Fitting a nanobody to a contact-dependent growth inhibition immunity protein

How can a binder cover oily and aromatic side chains while also accommodating the charges among them? That is the problem at this mostly helical site on a contact-dependent growth inhibition system immunity protein from Saccharibacter floricola. All structures and binding effects here are computed estimates, and none has been tested by experiment.

Target: MSKKFEEMKEFLDVYFCMDYDLFGENVDEIVKCYVYDAEENDIFRLSNELHTYLNDNSDDKNDILFNSIFDIHYCYKNYYINSGEFLRNVLGKLIFYRDQRLQEEVDAKKT

Starting nanobody: QVQLQESGGGLVQAGGSLRLSCAASGNTFIIYVMGWYRQAPGKEREFVAAILDESHIKYADSVKGRFTISRDNAKNTVYLQMNSLKPEDTAVYYCASNLREYWGQGTQVTVSS

Predicted complex (target, then binder):
Amino acid sequence: MSKKFEEMKEFLDVYFCMDYDLFGENVDEIVKCYVYDAEENDIFRLSNELHTYLNDNSDDKNDILFNSIFDIHYCYKNYYINSGEFLRNVLGKLIFYRDQRLQEEVDAKKT
Amino acid sequence: QVQLQESGGGLVQAGGSLRLSCAASGNTFIIYVMGWYRQAPGKEREFVAAILDESHIKYADSVKGRFTISRDNAKNTVYLQMNSLKPEDTAVYYCASNLREYWGQGTQVTVSS
């Protein structure tokens, strides 16, 4: 098995599997669930890998590369034009919820 | 490469209003979250507000109800509408993207009593 995109493969296999509704009804809820469950280093590595993937593969409009690497059960095409738009949505929410969790930690120190 | 440029700072009397703008340029494709931080003299830089989209906005408690963050994705610009300004809002305000990855140079806001 290729070791490239290992963090993305693991994340998609776990959180966007056939039973994804155990984590939430939509991408927002699923990503929030992941962020509040994950270790900070895991979130960092996943986010960096997503940044790299999206920057390097912005021309994969028909999901040819995406489908050659990933076997995702969540039907993202019901809500997103392509895998790039789906993954950009995931990454934006990862960044947002990671910041929210970090800010809560900062606020807790001030009490 | 991303560059952030703040504008709209200045001197205002307590109770007044200012609107800050932050324009992003360069590789804006990689920008997801935009936000504002501020630093008063002798203090650490602190969070003010962040926006991913209209459904994902947050504020520091000290500014809730007085400040409004908004975003125009077509212009790659984030705004901070600051109302009911207080002397304790005096600070250099920094635009930031993706939490703390990219920073502007800052714009001074001074609120006189």

Residues are numbered sequentially along each chain, not by an antibody scheme. Each step alters the working design, the best nanobody so far, and is compared with it.

1. What does changing Tyr32 to Leu do in CDR1, where the ring meets target His51, Arg88, Leu91, Gly92 and Ile95 and hydrogen-bonds to Arg88? The change is computed to be roughly neutral and is not kept. Leucine retains Arg88, Leu91 and Gly92, suggesting that this shared contact matters more than the hydrogen bond.

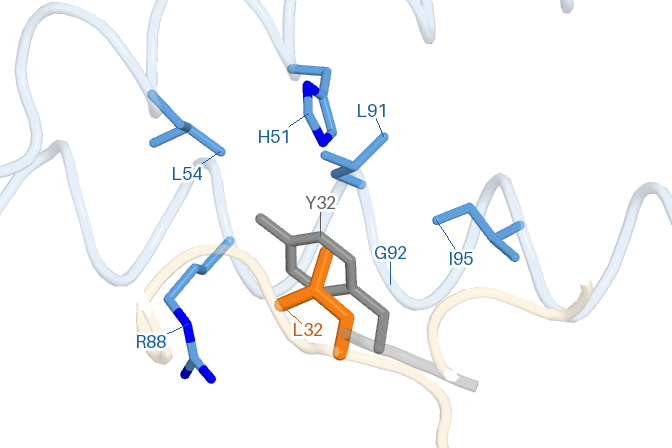
Tyr32 to Leu near Arg88 and Leu91, with the old side chain gray, the new one orange and target residues blue. These views use one predicted model apiece and draw its polar contacts as dashes; the text counts only contacts that most of the models share.

2. What if Tyr32 to Leu comes with Ile30 to Leu and Ala50 to Arg? Ile30 only grazes target His51 and Asn55, and Ala50 in CDR2 has no lasting contact. Together the changes are computed to be favorable, and all three enter the working design. Leu32 sits as in step 1, while Leu30 rests against target His51, Leu54 and Arg88. Arg50 reaches Phe96 and forms a salt bridge with Asp99, as binder Lys58 loses its own. The added contacts probably help, but no single change can be credited.

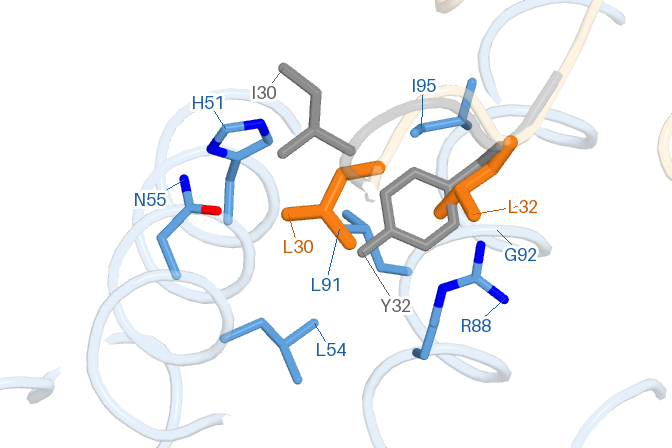
Tyr32 to Leu and Ile30 to Leu near target His51, Leu54 and Arg88.

3. How does Leu30 to Thr fare, given leucine's contacts with target His51, Leu54 and Arg88? It is computed to be unfavorable, so leucine stays. Threonine merely brushes His51 and Asn55, and is probably too short and polar to cover this patch.

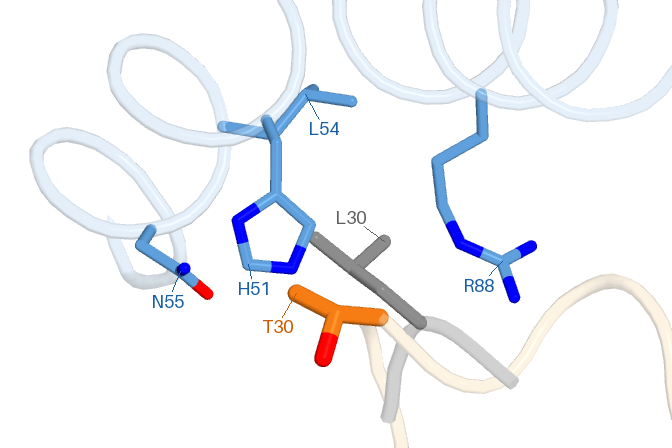
Leu30 to Thr beside target His51, Leu54 and Asn55.

4. Arg50 lies against target Phe96 and pairs with Asp99, so what follows from Arg50 to Tyr? This change is computed to be favorable and joins the working design. Tyrosine touches both residues and hydrogen-bonds to Asp99. Binder Lys58 regains its salt bridge to Asp99 as binder Arg100 loses one, and binder Glu101 gains a hydrogen bond to target His51. The ring plausibly suits Phe96 while easing the crowding of positive charges around Asp99.

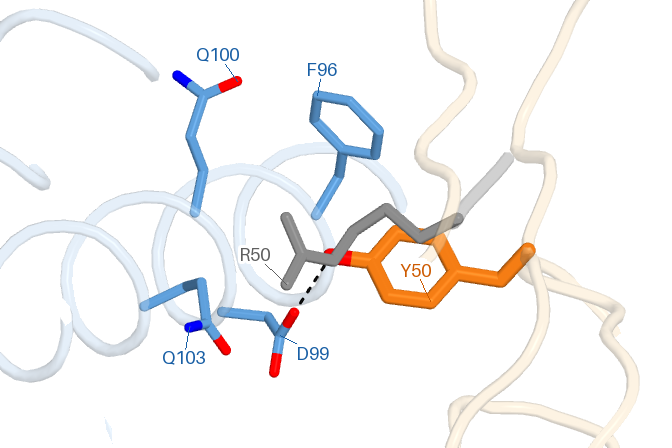
Arg50 to Tyr beside target Phe96 and Asp99.

5. What about Lys58 to Asn, where the lysine pairs with target Asp99 and leans on Gln103? The result is computed to be strongly unfavorable, and lysine stays. No reliable binding arrangement emerges, perhaps because asparagine lacks both reach and positive charge.

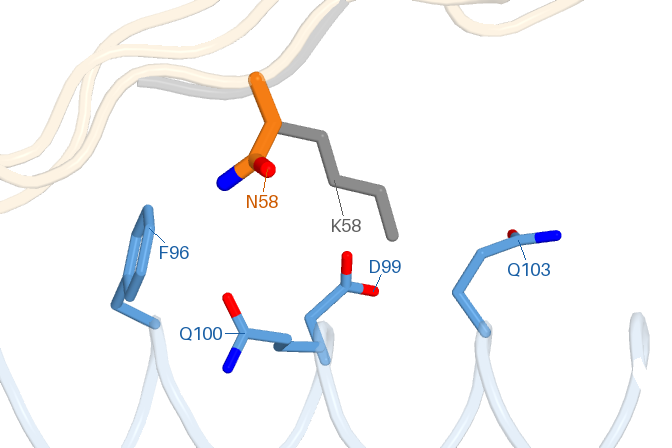
Lys58 to Asn, overlaid on the earlier pose near target Asp99 and Gln103.

6. And Lys58 to Pro, replacing the same link to target Asp99 and Gln103? Computed to be strongly unfavorable, it too is dropped. The model cannot place this variant with confidence. Proline is also short and uncharged, and may distort the backbone.

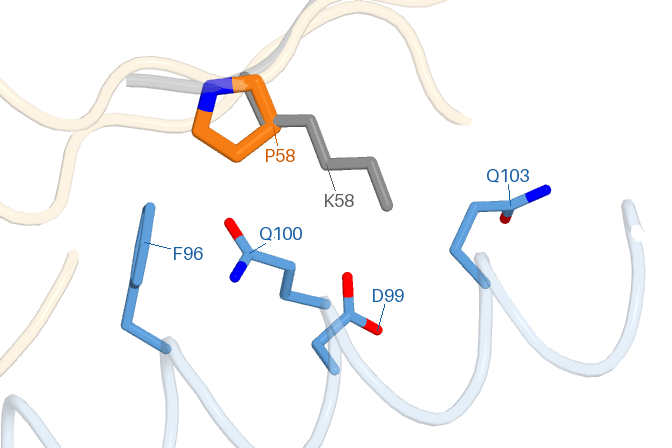
Lys58 to Pro, overlaid on the earlier pose near target Asp99 and Gln103.

7. What comes of Leu52 to Asp, where CDR2 nestles against target Gly92, Lys93 and Phe96? The change is computed to be strongly unfavorable and is set aside. The complex has no dependable geometry. Although Lys93 offers an opposite charge, burying a carboxylate against glycine and an aromatic ring is probably costly.

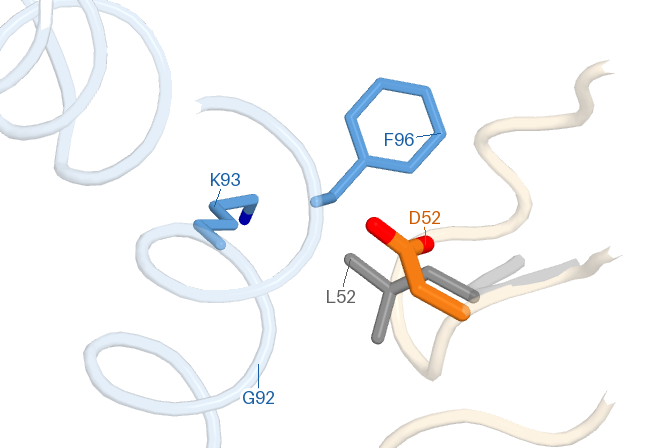
Leu52 to Asp, overlaid on the earlier pose near target Gly92, Lys93 and Phe96.

8. How do Leu52 to Ser, His56 to Lys and Ile57 to Ala act together? Leu52 covers target Gly92, Lys93 and Phe96; His56 hydrogen-bonds to Asp28 and Tyr97 and lies against Phe96 and Tyr97; Ile57 skims Phe96. The combination is computed to be strongly unfavorable, and none of it is kept. The nanobody's placement becomes uncertain. Losing the fit around Phe96 is a plausible cause, though the three effects cannot be separated.

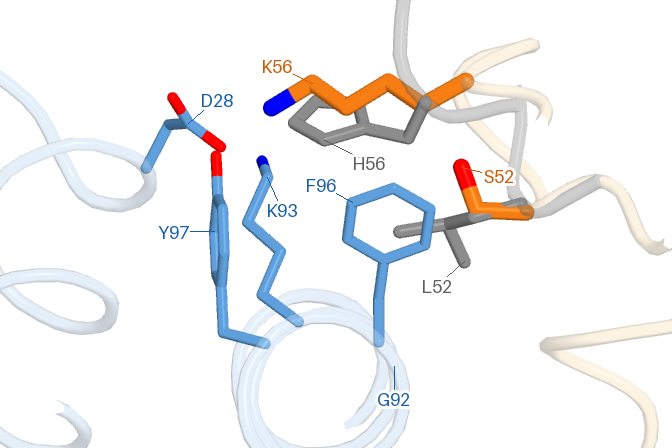
His56 to Lys and Leu52 to Ser, overlaid on the earlier pose near target Asp28, Phe96 and Tyr97.

9. What is the effect of Thr28 to Glu, at a binder position that only grazes target Arg88? It is computed to be unfavorable, so threonine remains. Glutamate likewise just brushes Arg88, without a salt bridge. Elsewhere, binder Lys58 and Glu101 lose their bonds to target Asp99 and His51, for reasons the local contacts do not reveal.

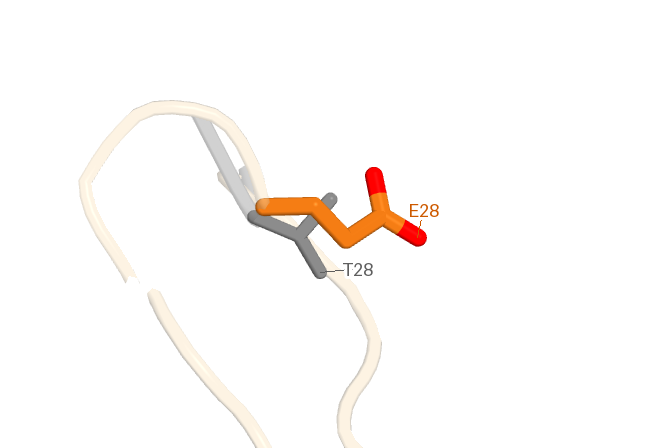
Thr28 to Glu, with no target residue near enough to be drawn.

10. What happens with Asn27 to Gln, Thr28 to Asn and Tyr50 to Gly? The first two lightly touch target Asn55 and Arg88, respectively, while Tyr50 engages Phe96 and Asp99. The trio is computed to be strongly unfavorable and is discarded. None of the new residues holds a contact, and binder Phe29 loses target Leu54 and Arg88, including its backbone hydrogen bond. Removing the ring, disturbing CDR1 or both could be responsible.

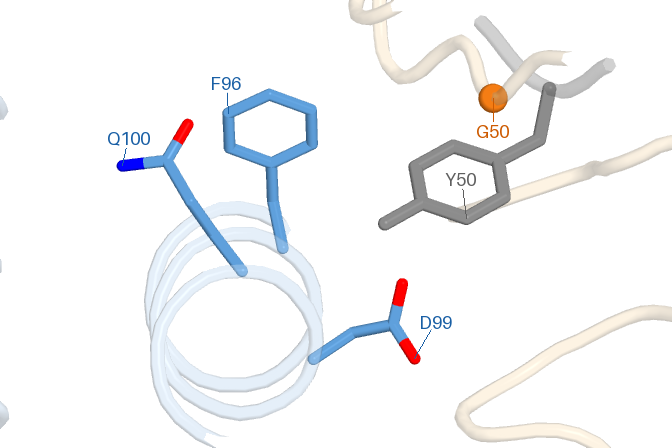
Tyr50 to Gly beside target Phe96, Asp99 and Gln100.

11. How does the site take Leu32 to Trp, where leucine meets target Arg88, Leu91 and Gly92? The change is computed to be strongly unfavorable, and Leu32 stays. No trustworthy pose is found. Since tyrosine is tolerated here, the likely trouble is tryptophan's wider double ring.

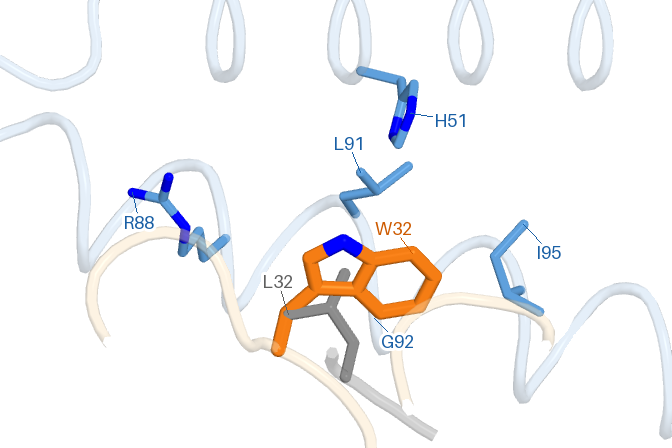
Leu32 to Trp near target Arg88, Leu91 and Gly92.

12. His56 hydrogen-bonds to target Asp28 and Tyr97 and touches Phe96, so how does His56 to Tyr compare? This swap is computed to be strongly unfavorable, and histidine is retained. The modeled binding mode is unreliable. Tyrosine is longer and probably cannot reproduce the bonding geometry of histidine's ring nitrogens.

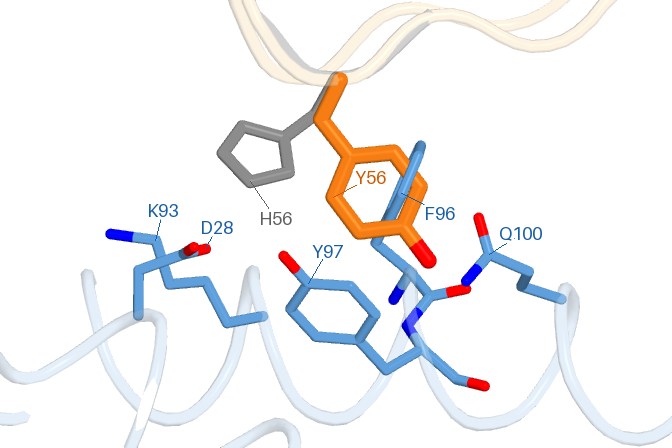
His56 to Tyr, overlaid on the earlier pose near target Asp28, Phe96 and Tyr97.

13. What does Leu32 to Ala do at the contact with target Arg88, Leu91 and Gly92? It is computed to be unfavorable and is not adopted. Alanine only skims Arg88 and Gly92, binder Leu52 loses target Phe96, and binder Arg71 comes close to the like-charged Arg88. A methyl group seems too small to fill the space.

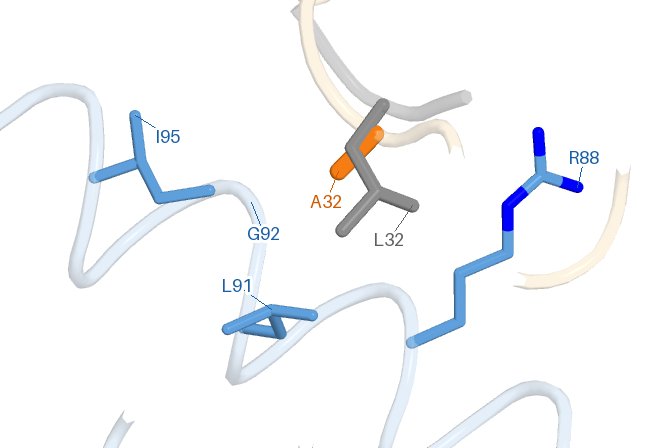
Leu32 to Ala near target Arg88, Leu91 and Gly92.

14. What about Leu30 to Ser, with leucine now resting on target His51, Leu54 and Asn55? Computed to be strongly unfavorable, this change is dropped. Serine makes only glancing contact with His51, Asn55 and Arg88, and binder Lys58, Asn98 and Glu101 each lose an interaction. As with threonine, a small polar group probably leaves Leu54 uncovered.

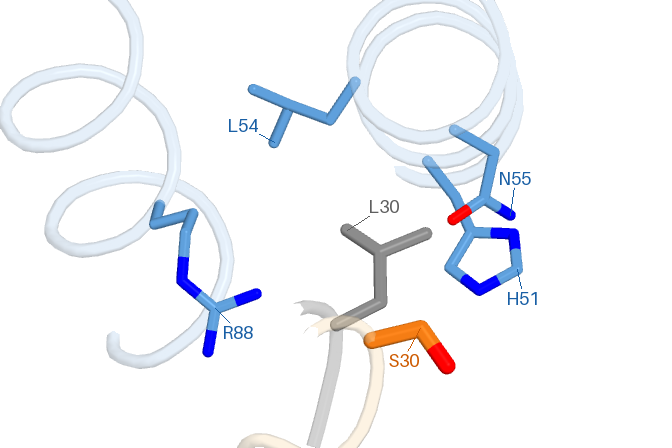
Leu30 to Ser beside target His51, Leu54 and Asn55.

15. How does Lys58 to Arg affect the position that pairs with target Asp99 and touches Gln103? The change is computed to be favorable and enters the working design. Arginine keeps the Gln103 contact but shows no salt bridge, so the contacts do not explain the gain. Given asparagine and proline, length and positive charge may matter more than that particular pairing.

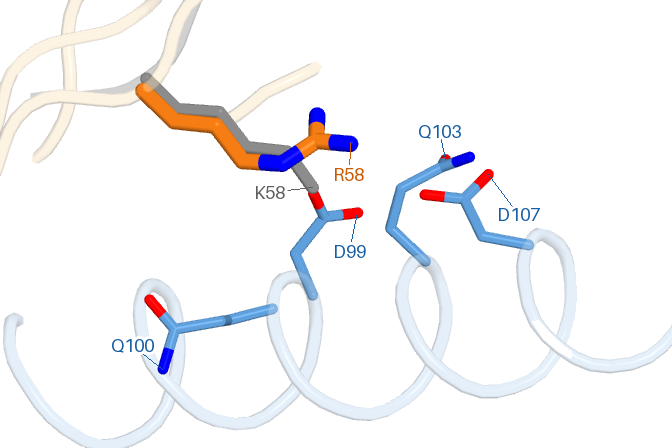
Lys58 to Arg near target Asp99, Gln103 and Asp107.

16. What does Leu30 to Trp bring to the contact with target His51, Leu54 and Asn55? It is computed to be unfavorable, and leucine stays. Tryptophan touches the same three residues, while binder Asn98 loses target Ile95. The extra bulk may nudge the nanobody out of place.

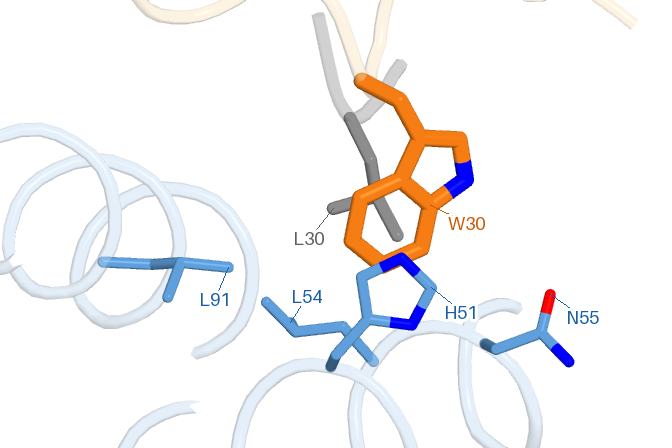
Leu30 to Trp beside target His51, Leu54 and Asn55.

The best design overall comes from step 15 and carries Ile30 to Leu, Tyr32 to Leu, Ala50 to Tyr and Lys58 to Arg. It is computed to be far more favorable than the start, with moderate confidence in the modeled interface.

Final nanobody: QVQLQESGGGLVQAGGSLRLSCAASGNTFLILVMGWYRQAPGKEREFVAYILDESHIRYADSVKGRFTISRDNAKNTVYLQMNSLKPEDTAVYYCASNLREYWGQGTQVTVSS

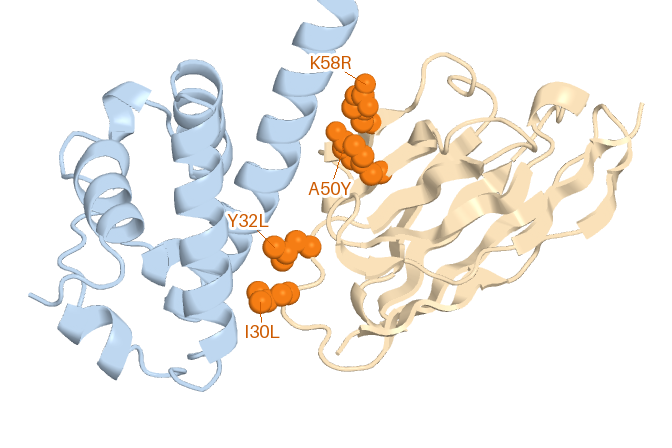
The final complex, with the target pale blue, the binder pale orange and side chains that differ from the start as orange spheres.

So what does this target want from a binder? In CDR1, the predictions favor leucine at position 30, against target His51, Leu54 and Asn55, and leucine or tyrosine at 32, against Arg88, Leu91 and Gly92. In CDR2, they favor tyrosine at 50 for target Phe96 and Asp99, leucine at 52 beside Phe96, histidine at 56 for Asp28 and Tyr97, and a long positive side chain at 58, preferably arginine.

Other contacts belong to binder residues that are never varied, so their preferences remain open. Phe29 and Ile31 make backbone hydrogen bonds to target Arg88, Val33, Asn98 and Leu99 gather around target Ile95, and Glu101 bonds to target His51.

The predictions argue against small side chains or tryptophan at binder positions 30 and 32, glutamate at 28, aspartate at 52, tyrosine at 56, and asparagine or proline at 58. Overall, they favor well-sized nonpolar and aromatic contacts, and an opposite charge nearby is not reason enough to add a charged residue.